A binder at this site has to cover a chemically mixed surface, where prolines and aliphatic side chains lie among charged groups and exposed backbone. Burying the nonpolar parts is generally favorable, but polar atoms stripped of water need new partners. The target is a ribosome-associated protein from Actinomycetes, possibly a single domain of it, and the binder is a nanobody (VHH).

Target sequence: MGDDGGVKIRDPQPGALPEPEPVPIRDESIRLGQFLKLANLADDGVRARELVTAGDVLVNGRTETRRGRQLTRGDRVTVRGPGGAQSAVVG

Starting nanobody: QVQLQESGGGLVQAGGSLRLSCAASGSISIGLVTTWYRQAPGKQREWVATMNKDGYTVYASSVEGRFTLSRDNAKNTVYLQMNSLKPEDTAVYYCNLRKGFTHYWGQGTQVTVSS

The two are predicted to dock like this:
Amino acid sequence: MGDDGGVKIRDPQPGALPEPEPVPIRDESIRLGQFLKLANLADDGVRARELVTAGDVLVNGRTETRRGRQLTRGDRVTVRGPGGAQSAVVG
Amino acid sequence: QVQLQESGGGLVQAGGSLRLSCAASGSISIGLVTTWYRQAPGKQREWVATMNKDGYTVYASSVEGRFTLSRDNAKNTVYLQMNSLKPEDTAVYYCNLRKGFTHYWGQGTQVTVSS
Repeated sequence: MGDDGGVKIRDPQPGALPEPEPVPIRDESIRLGQFLKLANLADDGVRARELVTAGDVLVNGRTETRRGRQLTRGDRVTVRGPGGAQSAVVG
Repeated sequence: QVQLQESGGGLVQAGGSLRLSCAASGSISIGLVTTWYRQAPGKQREWVATMNKDGYTVYASSVEGRFTLSRDNAKNTVYLQMNSLKPEDTAVYYCNLRKGFTHYWGQGTQVTVSS
């Protein structure tokens, strides 16, 4: 690959990142349902509730079924779905 | 169908500034979670900064105070303003946009900071 202005990368940075990206929150804590929406792991509150109720959401590796679970910075949220799992860290 | 295109890289002297752009096209909105990474030759990819869906930002400690994320929803573009650049900031910068279970990547833009 040259450095003369043309870099072609067919799969430049695949989703195999070693850590999920931090997603910032405004306050010192956030409710799980709100974080799912804020991190775009759920499109809206209905979808967030569906994911949580179905047992498809893990907090720090453990299934969480309460949308009101309080999260703080450093907590890792993982959502299971048909295309696999996706995670974000409260930042 | 979704494409991210970075631009604004180049050669700049230490202490200078550059503004990188990440423009999204297709059906996806830049108003989602947007992250910048960088990678210098021979080094692992490094997280730089993230903007959440509401526009709040977080920065790596190495760039905090010097780099600022912003978003222009009308242009479907996120900007990374880089001030007080150092030779250590030399890297290819990539933007990433996450929607649910999908990550979209740009092809990268080179930033070279000379001493």

All structures and binding outcomes here are computed predictions, and none comes from an experiment. Residues are numbered sequentially along each chain, not by an antibody scheme. Each step makes substitutions in the parent, the best nanobody so far, and they carry forward only if the variant scores above it.

## Step 1

The binder's T57, in CDR2, grazes target P24, while F101, in CDR3, lies against target V79, R80, G81 and Q86. What does T57I+F101S do?

Predicted affinity is far lower, and no reliable binding pose emerges. Serine cannot cover the patch as a phenyl ring does, which is the likelier cause, although neither substitution is tested alone.

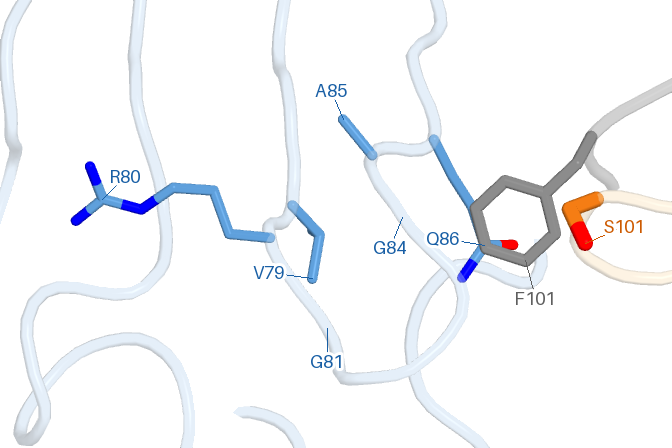
F101S beside target V79, R80, G81 and Q86, with the old side chain gray, the new one orange and target residues blue. Throughout, dashed lines are the polar contacts of just the one model drawn; only those that persist from model to model count as bonds in the text.

## Step 2

In CDR1, L32 brushes target N40 and V33 rests on target A39. How does L32Y+V33Y fare?

It scores far below the parent and cannot be placed on the target with confidence. Two tyrosines may be too bulky this close to the target helix, but either could be responsible.

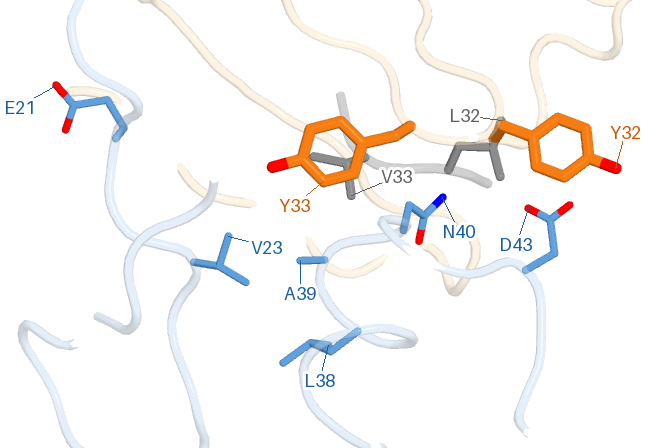
L32Y+V33Y near target L38, A39 and N40.

## Step 3

T50, in CDR2, touches target P22 and hydrogen-bonds to its backbone. What follows from T50W?

Predicted affinity is about unchanged, so T50 stays. In a shifted pose, W50 hydrogen-bonds to target E21 and covers V23, P24 and A39. Binder N52 trades its bond to the target backbone at P24 for one at L38, and binder Y37 leaves target L17. Gains and losses seem to cancel.

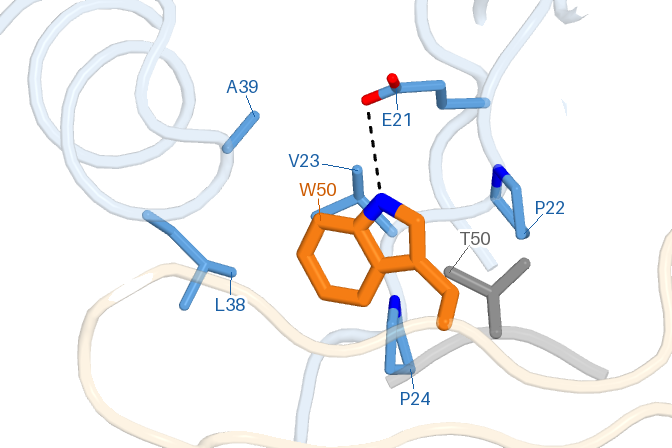
T50W among target E21, P22, V23, P24 and A39.

## Step 4

T35, in CDR1, only just reaches target E21, and Y56, in CDR2, lies across target P24 and R26. Where does T35P+Y56T stand?

The variant scores far below the parent, with no dependable model of the complex. Proline removes a backbone NH and may distort the nanobody's strand, while threonine gives up an aromatic face. Either could account for the loss.

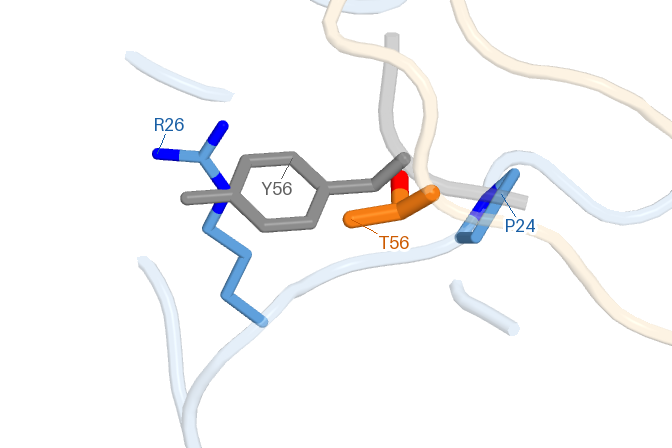
Y56T beside target P24 and R26.

## Step 5

I30, in CDR1, has no consistent target contact, whereas binder Y56 meets target P24 and R26. What is the effect of I30V+Y56W?

Predicted affinity is higher, and this variant becomes the parent. V30 remains out of steady contact, W56 keeps both partners, and binder R98 now packs against target E21. The broader indole plausibly covers the proline and arginine better, though a contribution from I30V cannot be excluded.

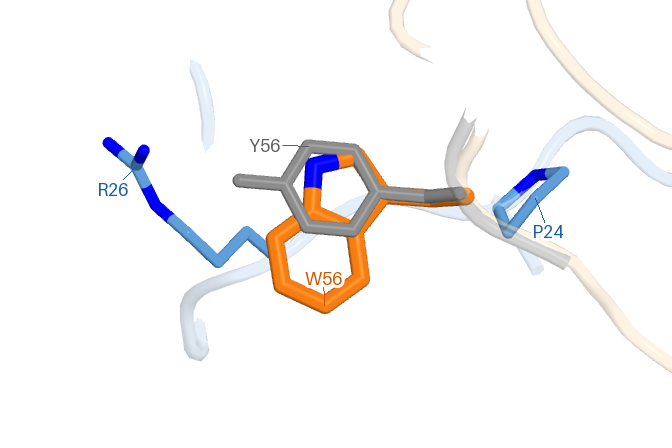
Y56W beside target P24 and R26.

## Step 6

N52, in CDR2, hydrogen-bonds to the backbone of target P24 and touches P24 and L38. G100, in CDR3, shares a backbone hydrogen bond with target N40. What happens with N52L+G100N?

The pair scores far below the parent and yields no trustworthy pose. Leucine's side chain cannot hydrogen-bond, so it may leave the target backbone buried without a partner. The share due to G100N is unknown.

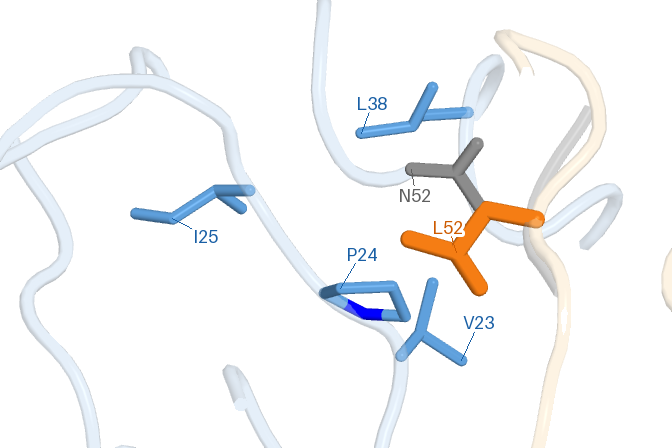
N52L, laid onto the parent's pose, near target V23, P24, I25 and L38.

## Step 7

Binder N52 holds the backbone of target P24. R98, in CDR3, forms a salt bridge with target E21, touches Q86 and hydrogen-bonds to the backbone of A39 and N40. How does N52D+R98G compare?

Predicted affinity is much lower, and the binder finds no convincing placement. Glycine removes all of arginine's side-chain interactions, and aspartate cannot donate a hydrogen bond as asparagine can. Both losses may matter.

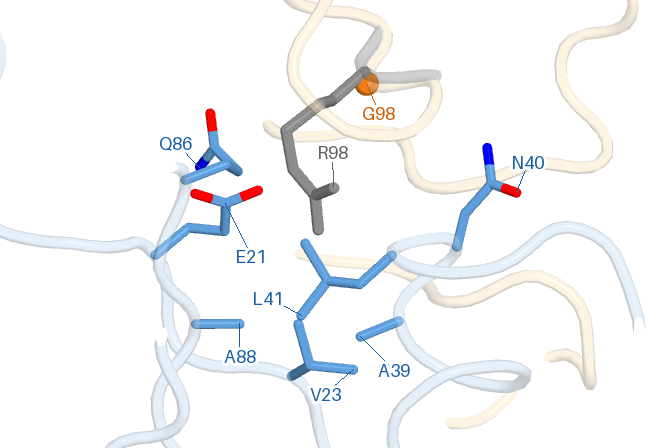
R98G, laid onto the parent's pose, near target E21, A39, N40 and Q86.

## Step 8

H103, in CDR3, hydrogen-bonds to target Q86. What does H103R bring?

It scores below the parent. R103 keeps that bond and adds a salt bridge to target E21, which binder T35 and Y37 also now contact. However, binder R98 loses its packing against E21, and F101 loses target G84 and A85. A second arginine apparently disturbs its CDR3 neighbors by more than the salt bridge repays.

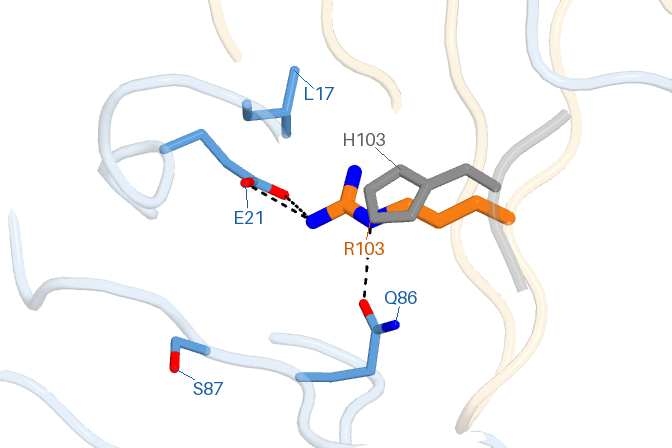
H103R with target L17, E21, Q86 and S87.

## Step 9

D54, in CDR2, leans on target L38, and binder G100 meets target N40 backbone to backbone. What comes of D54E+G100L?

The variant scores above the parent and replaces it. E54 still touches L38, while L100 keeps a backbone hydrogen bond to N40 and adds side-chain contact with target N40, A42 and D43. Filling space that glycine leaves empty is the likely benefit, though the two substitutions are not separated.

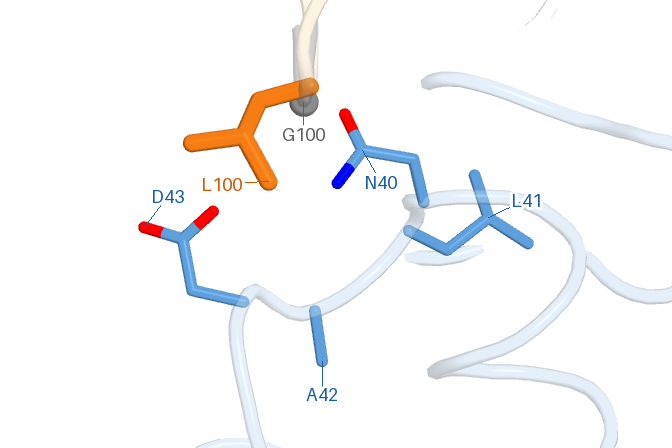
G100L beside target N40, L41, A42 and D43.

## Step 10

In CDR2, T50 hydrogen-bonds to the backbone of target P22, and V58 spans target P22 and P24. How does T50I+V58I turn out?

Predicted affinity is lower. I50 touches target E21 and P22 but has no hydroxyl for the hydrogen bond, and I58 keeps P24 while exchanging P22 for G91. Together they probably loosen the hold on P22.

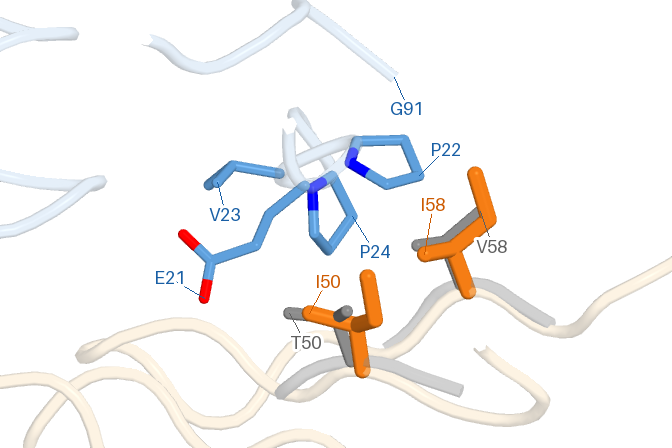
T50I+V58I near target E21, P22, P24 and G91.

## Step 11

Binder F101 now covers target V79, R80, G81, A85 and Q86. What does F101P do?

This variant scores below the parent. P101 makes only a backbone hydrogen bond to Q86, and the pose shifts. Binder R98 and L100 lose their hydrogen bonds to target N40, although K53 gains one. The phenyl ring appears both to cover its patch and to help position CDR3, consistent with step 1.

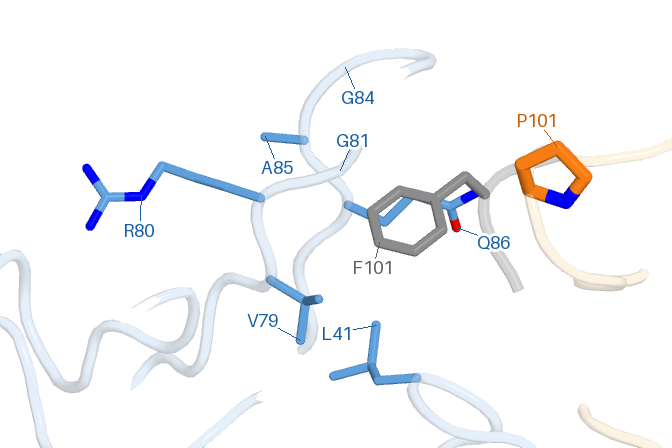
F101P beside target V79, R80, G81, A85 and Q86.

## Step 12

Binder R98 links target E21, Q86 and the backbone of A39 and N40. Where does R98K leave the design?

Predicted affinity is far lower. K98 retains the salt bridge and, in a shifted pose, hydrogen-bonds to target N40 and S87, but no longer to A39. Binder L100 also loses its bond to N40, and T50 its packing against target P22. Charge alone seems insufficient, probably because arginine's flat guanidinium group can serve several acceptors in a geometry that lysine cannot copy.

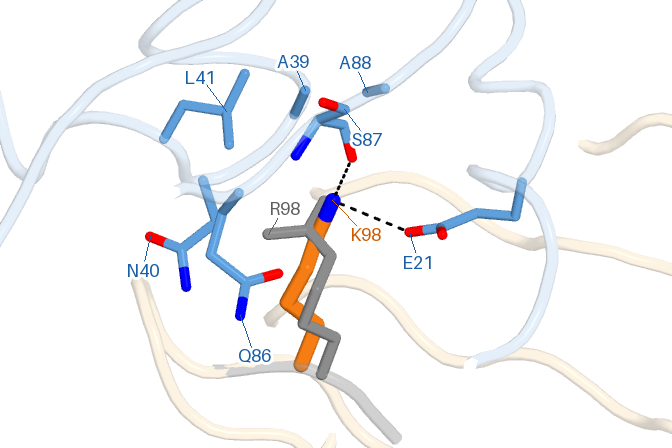
R98K among target E21, A39, N40, Q86 and S87.

## Step 13

K53, in CDR2, lies along target L38 and N40. What is the result of K53G?

The variant scores about level with the parent, which is retained. G53 makes only glancing contact with L38, suggesting that the lysine's contacts bring little net benefit.

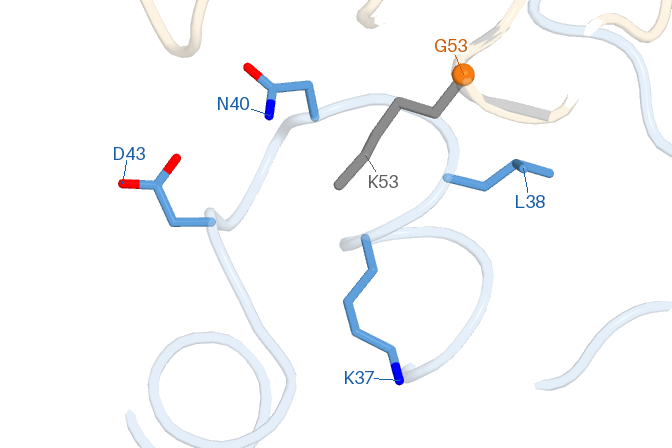
K53G near target K37, L38, N40 and D43.

## Step 14

Binder W56 now covers target P24, I25, R26 and L38. Binder L100 touches target N40, A42 and D43, with a backbone hydrogen bond to N40. How does W56E+L100I fare?

It scores below the parent. The pose shifts, and E56 forms a salt bridge with R26 but gives up I25 and L38. I100 adds target L41 yet loses the hydrogen bond. Reduced aromatic coverage, the missing bond or both may outweigh the new charge pair.

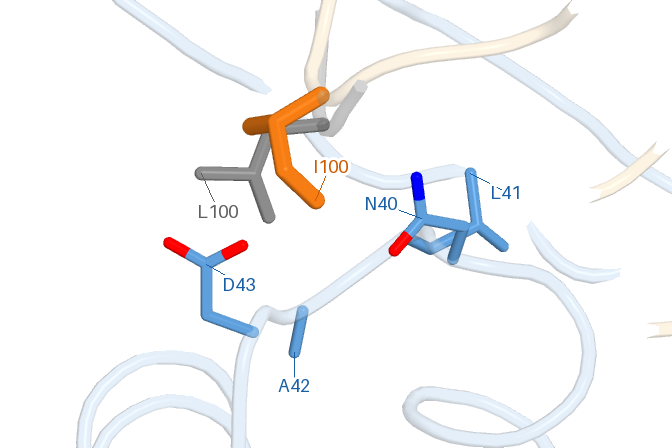
L100I beside target N40, L41, A42 and D43.

## Step 15

Binder V33 sits on target A39, and binder K53 touches target L38 and N40. What follows from V33N+K53R?

Predicted affinity is lower than the parent's. N33 merely skims the target, R53 keeps L38 and bonds to the backbone of target K37, and binder L100 loses its hydrogen bond to N40. Replacing a snug nonpolar contact with an amide may be the cost, but K53R could contribute.

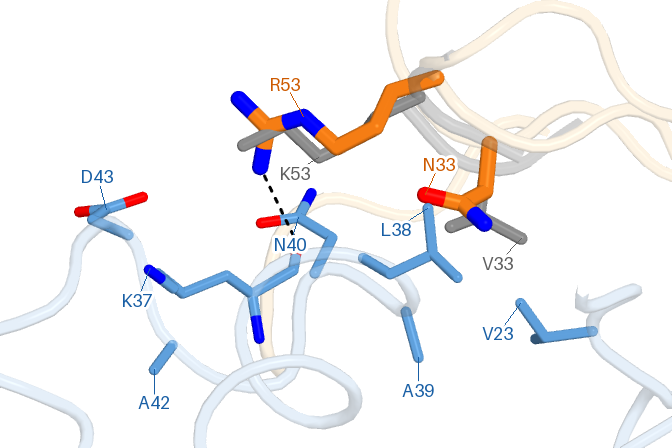
V33N+K53R near target K37, L38, A39 and N40.

## Step 16

Binder H103 now touches target L17 as well as hydrogen-bonding to Q86. What happens with H103N?

The substitution lowers predicted affinity. N103 keeps both interactions, so the contacts do not explain the difference.

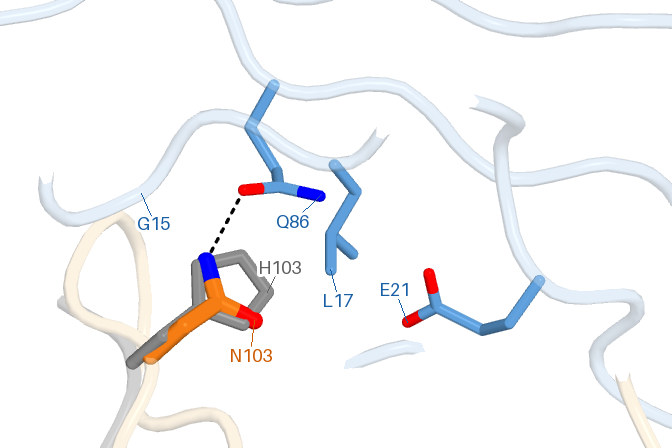
H103N with target G15, L17, E21 and Q86.

## Step 17

Binder W56 lies over target P24, I25, R26 and L38, and binder V58 over P22 and P24. How does W56D+V58Q compare?

The pair scores below the parent. D56 and binder E54 both form salt bridges with target R26, but D56 misses I25 and L38, and Q58 trades P22 for target G91. As in step 14, charge pairing seems a poor exchange for nonpolar coverage, though position 56 again does not change alone.

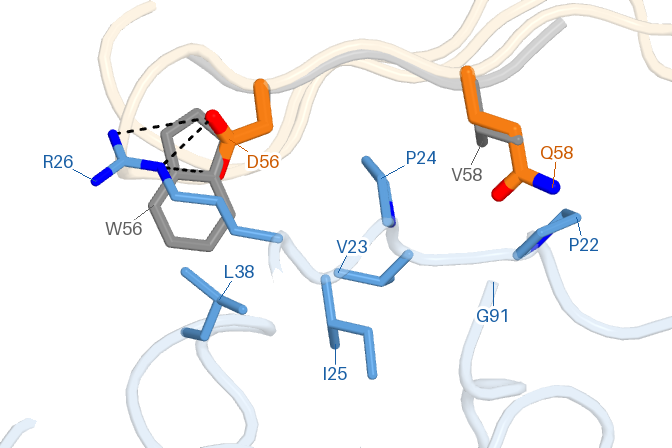
W56D+V58Q near target P22, P24, I25, R26, L38 and G91.

## Step 18

Binder K53 still rests against target L38 and N40. What does K53V do?

Predicted affinity is higher, making this variant the parent. The pose shifts, and V53 keeps both contacts while adding a backbone-to-backbone hydrogen bond with L38. Since glycine brings no gain here, removing the charge is unlikely to be the whole reason. A compact, branched side chain may preserve packing while holding the loop in position for that bond.

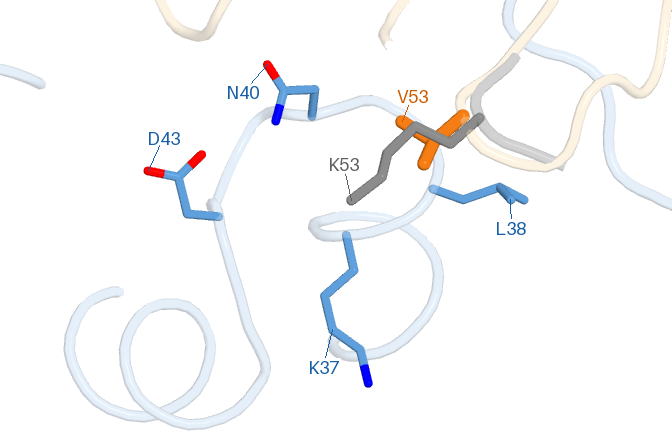
K53V near target K37, L38, N40 and D43.

## The resulting design

The best design carries I30V+K53V+D54E+Y56W+G100L. It scores far above the starting nanobody, and its interface is predicted with confidence.

Final sequence: QVQLQESGGGLVQAGGSLRLSCAASGSISVGLVTTWYRQAPGKQREWVATMNVEGWTVYASSVEGRFTLSRDNAKNTVYLQMNSLKPEDTAVYYCNLRKLFTHYWGQGTQVTVSS

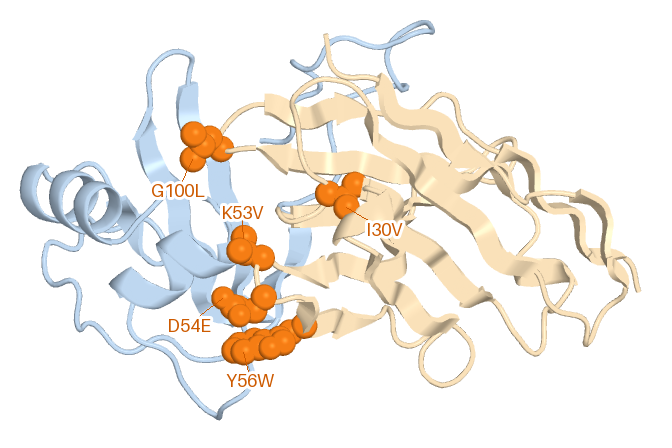
The final complex, with the target pale blue, the binder pale orange and side chains that differ from the start as orange spheres.

## What this target wants

In CDR3, the predictions favor arginine at 98 to join target E21 to the backbone of A39 and N40, phenylalanine at 101 to cover the patch from target V79 to Q86, and histidine at 103. Single substitutions support all three. Leucine at 100, against target N40, A42 and D43, is favored as part of a pair with E54.

In CDR2, they favor valine at 53 beside target L38. Paired substitutions suggest, less firmly, a hydrogen-bonding asparagine at 52, a broad aromatic at 56, and small nonpolar side chains at 58 and at 33 in CDR1. Threonine at 50 suits the backbone of target P22, although tryptophan scores about the same. Framework Y37, R45, W47 and W105 complete the modelled interface but are untested.

The predictions argue against lysine at 98, losing the ring at 101, or gaining salt bridges at the expense of packing. Variants with tyrosines at both 32 and 33, or with proline at 35 alongside threonine at 56, also fare badly. Overall, they favor extending nonpolar coverage while preserving hydrogen bonds to the target's backbone.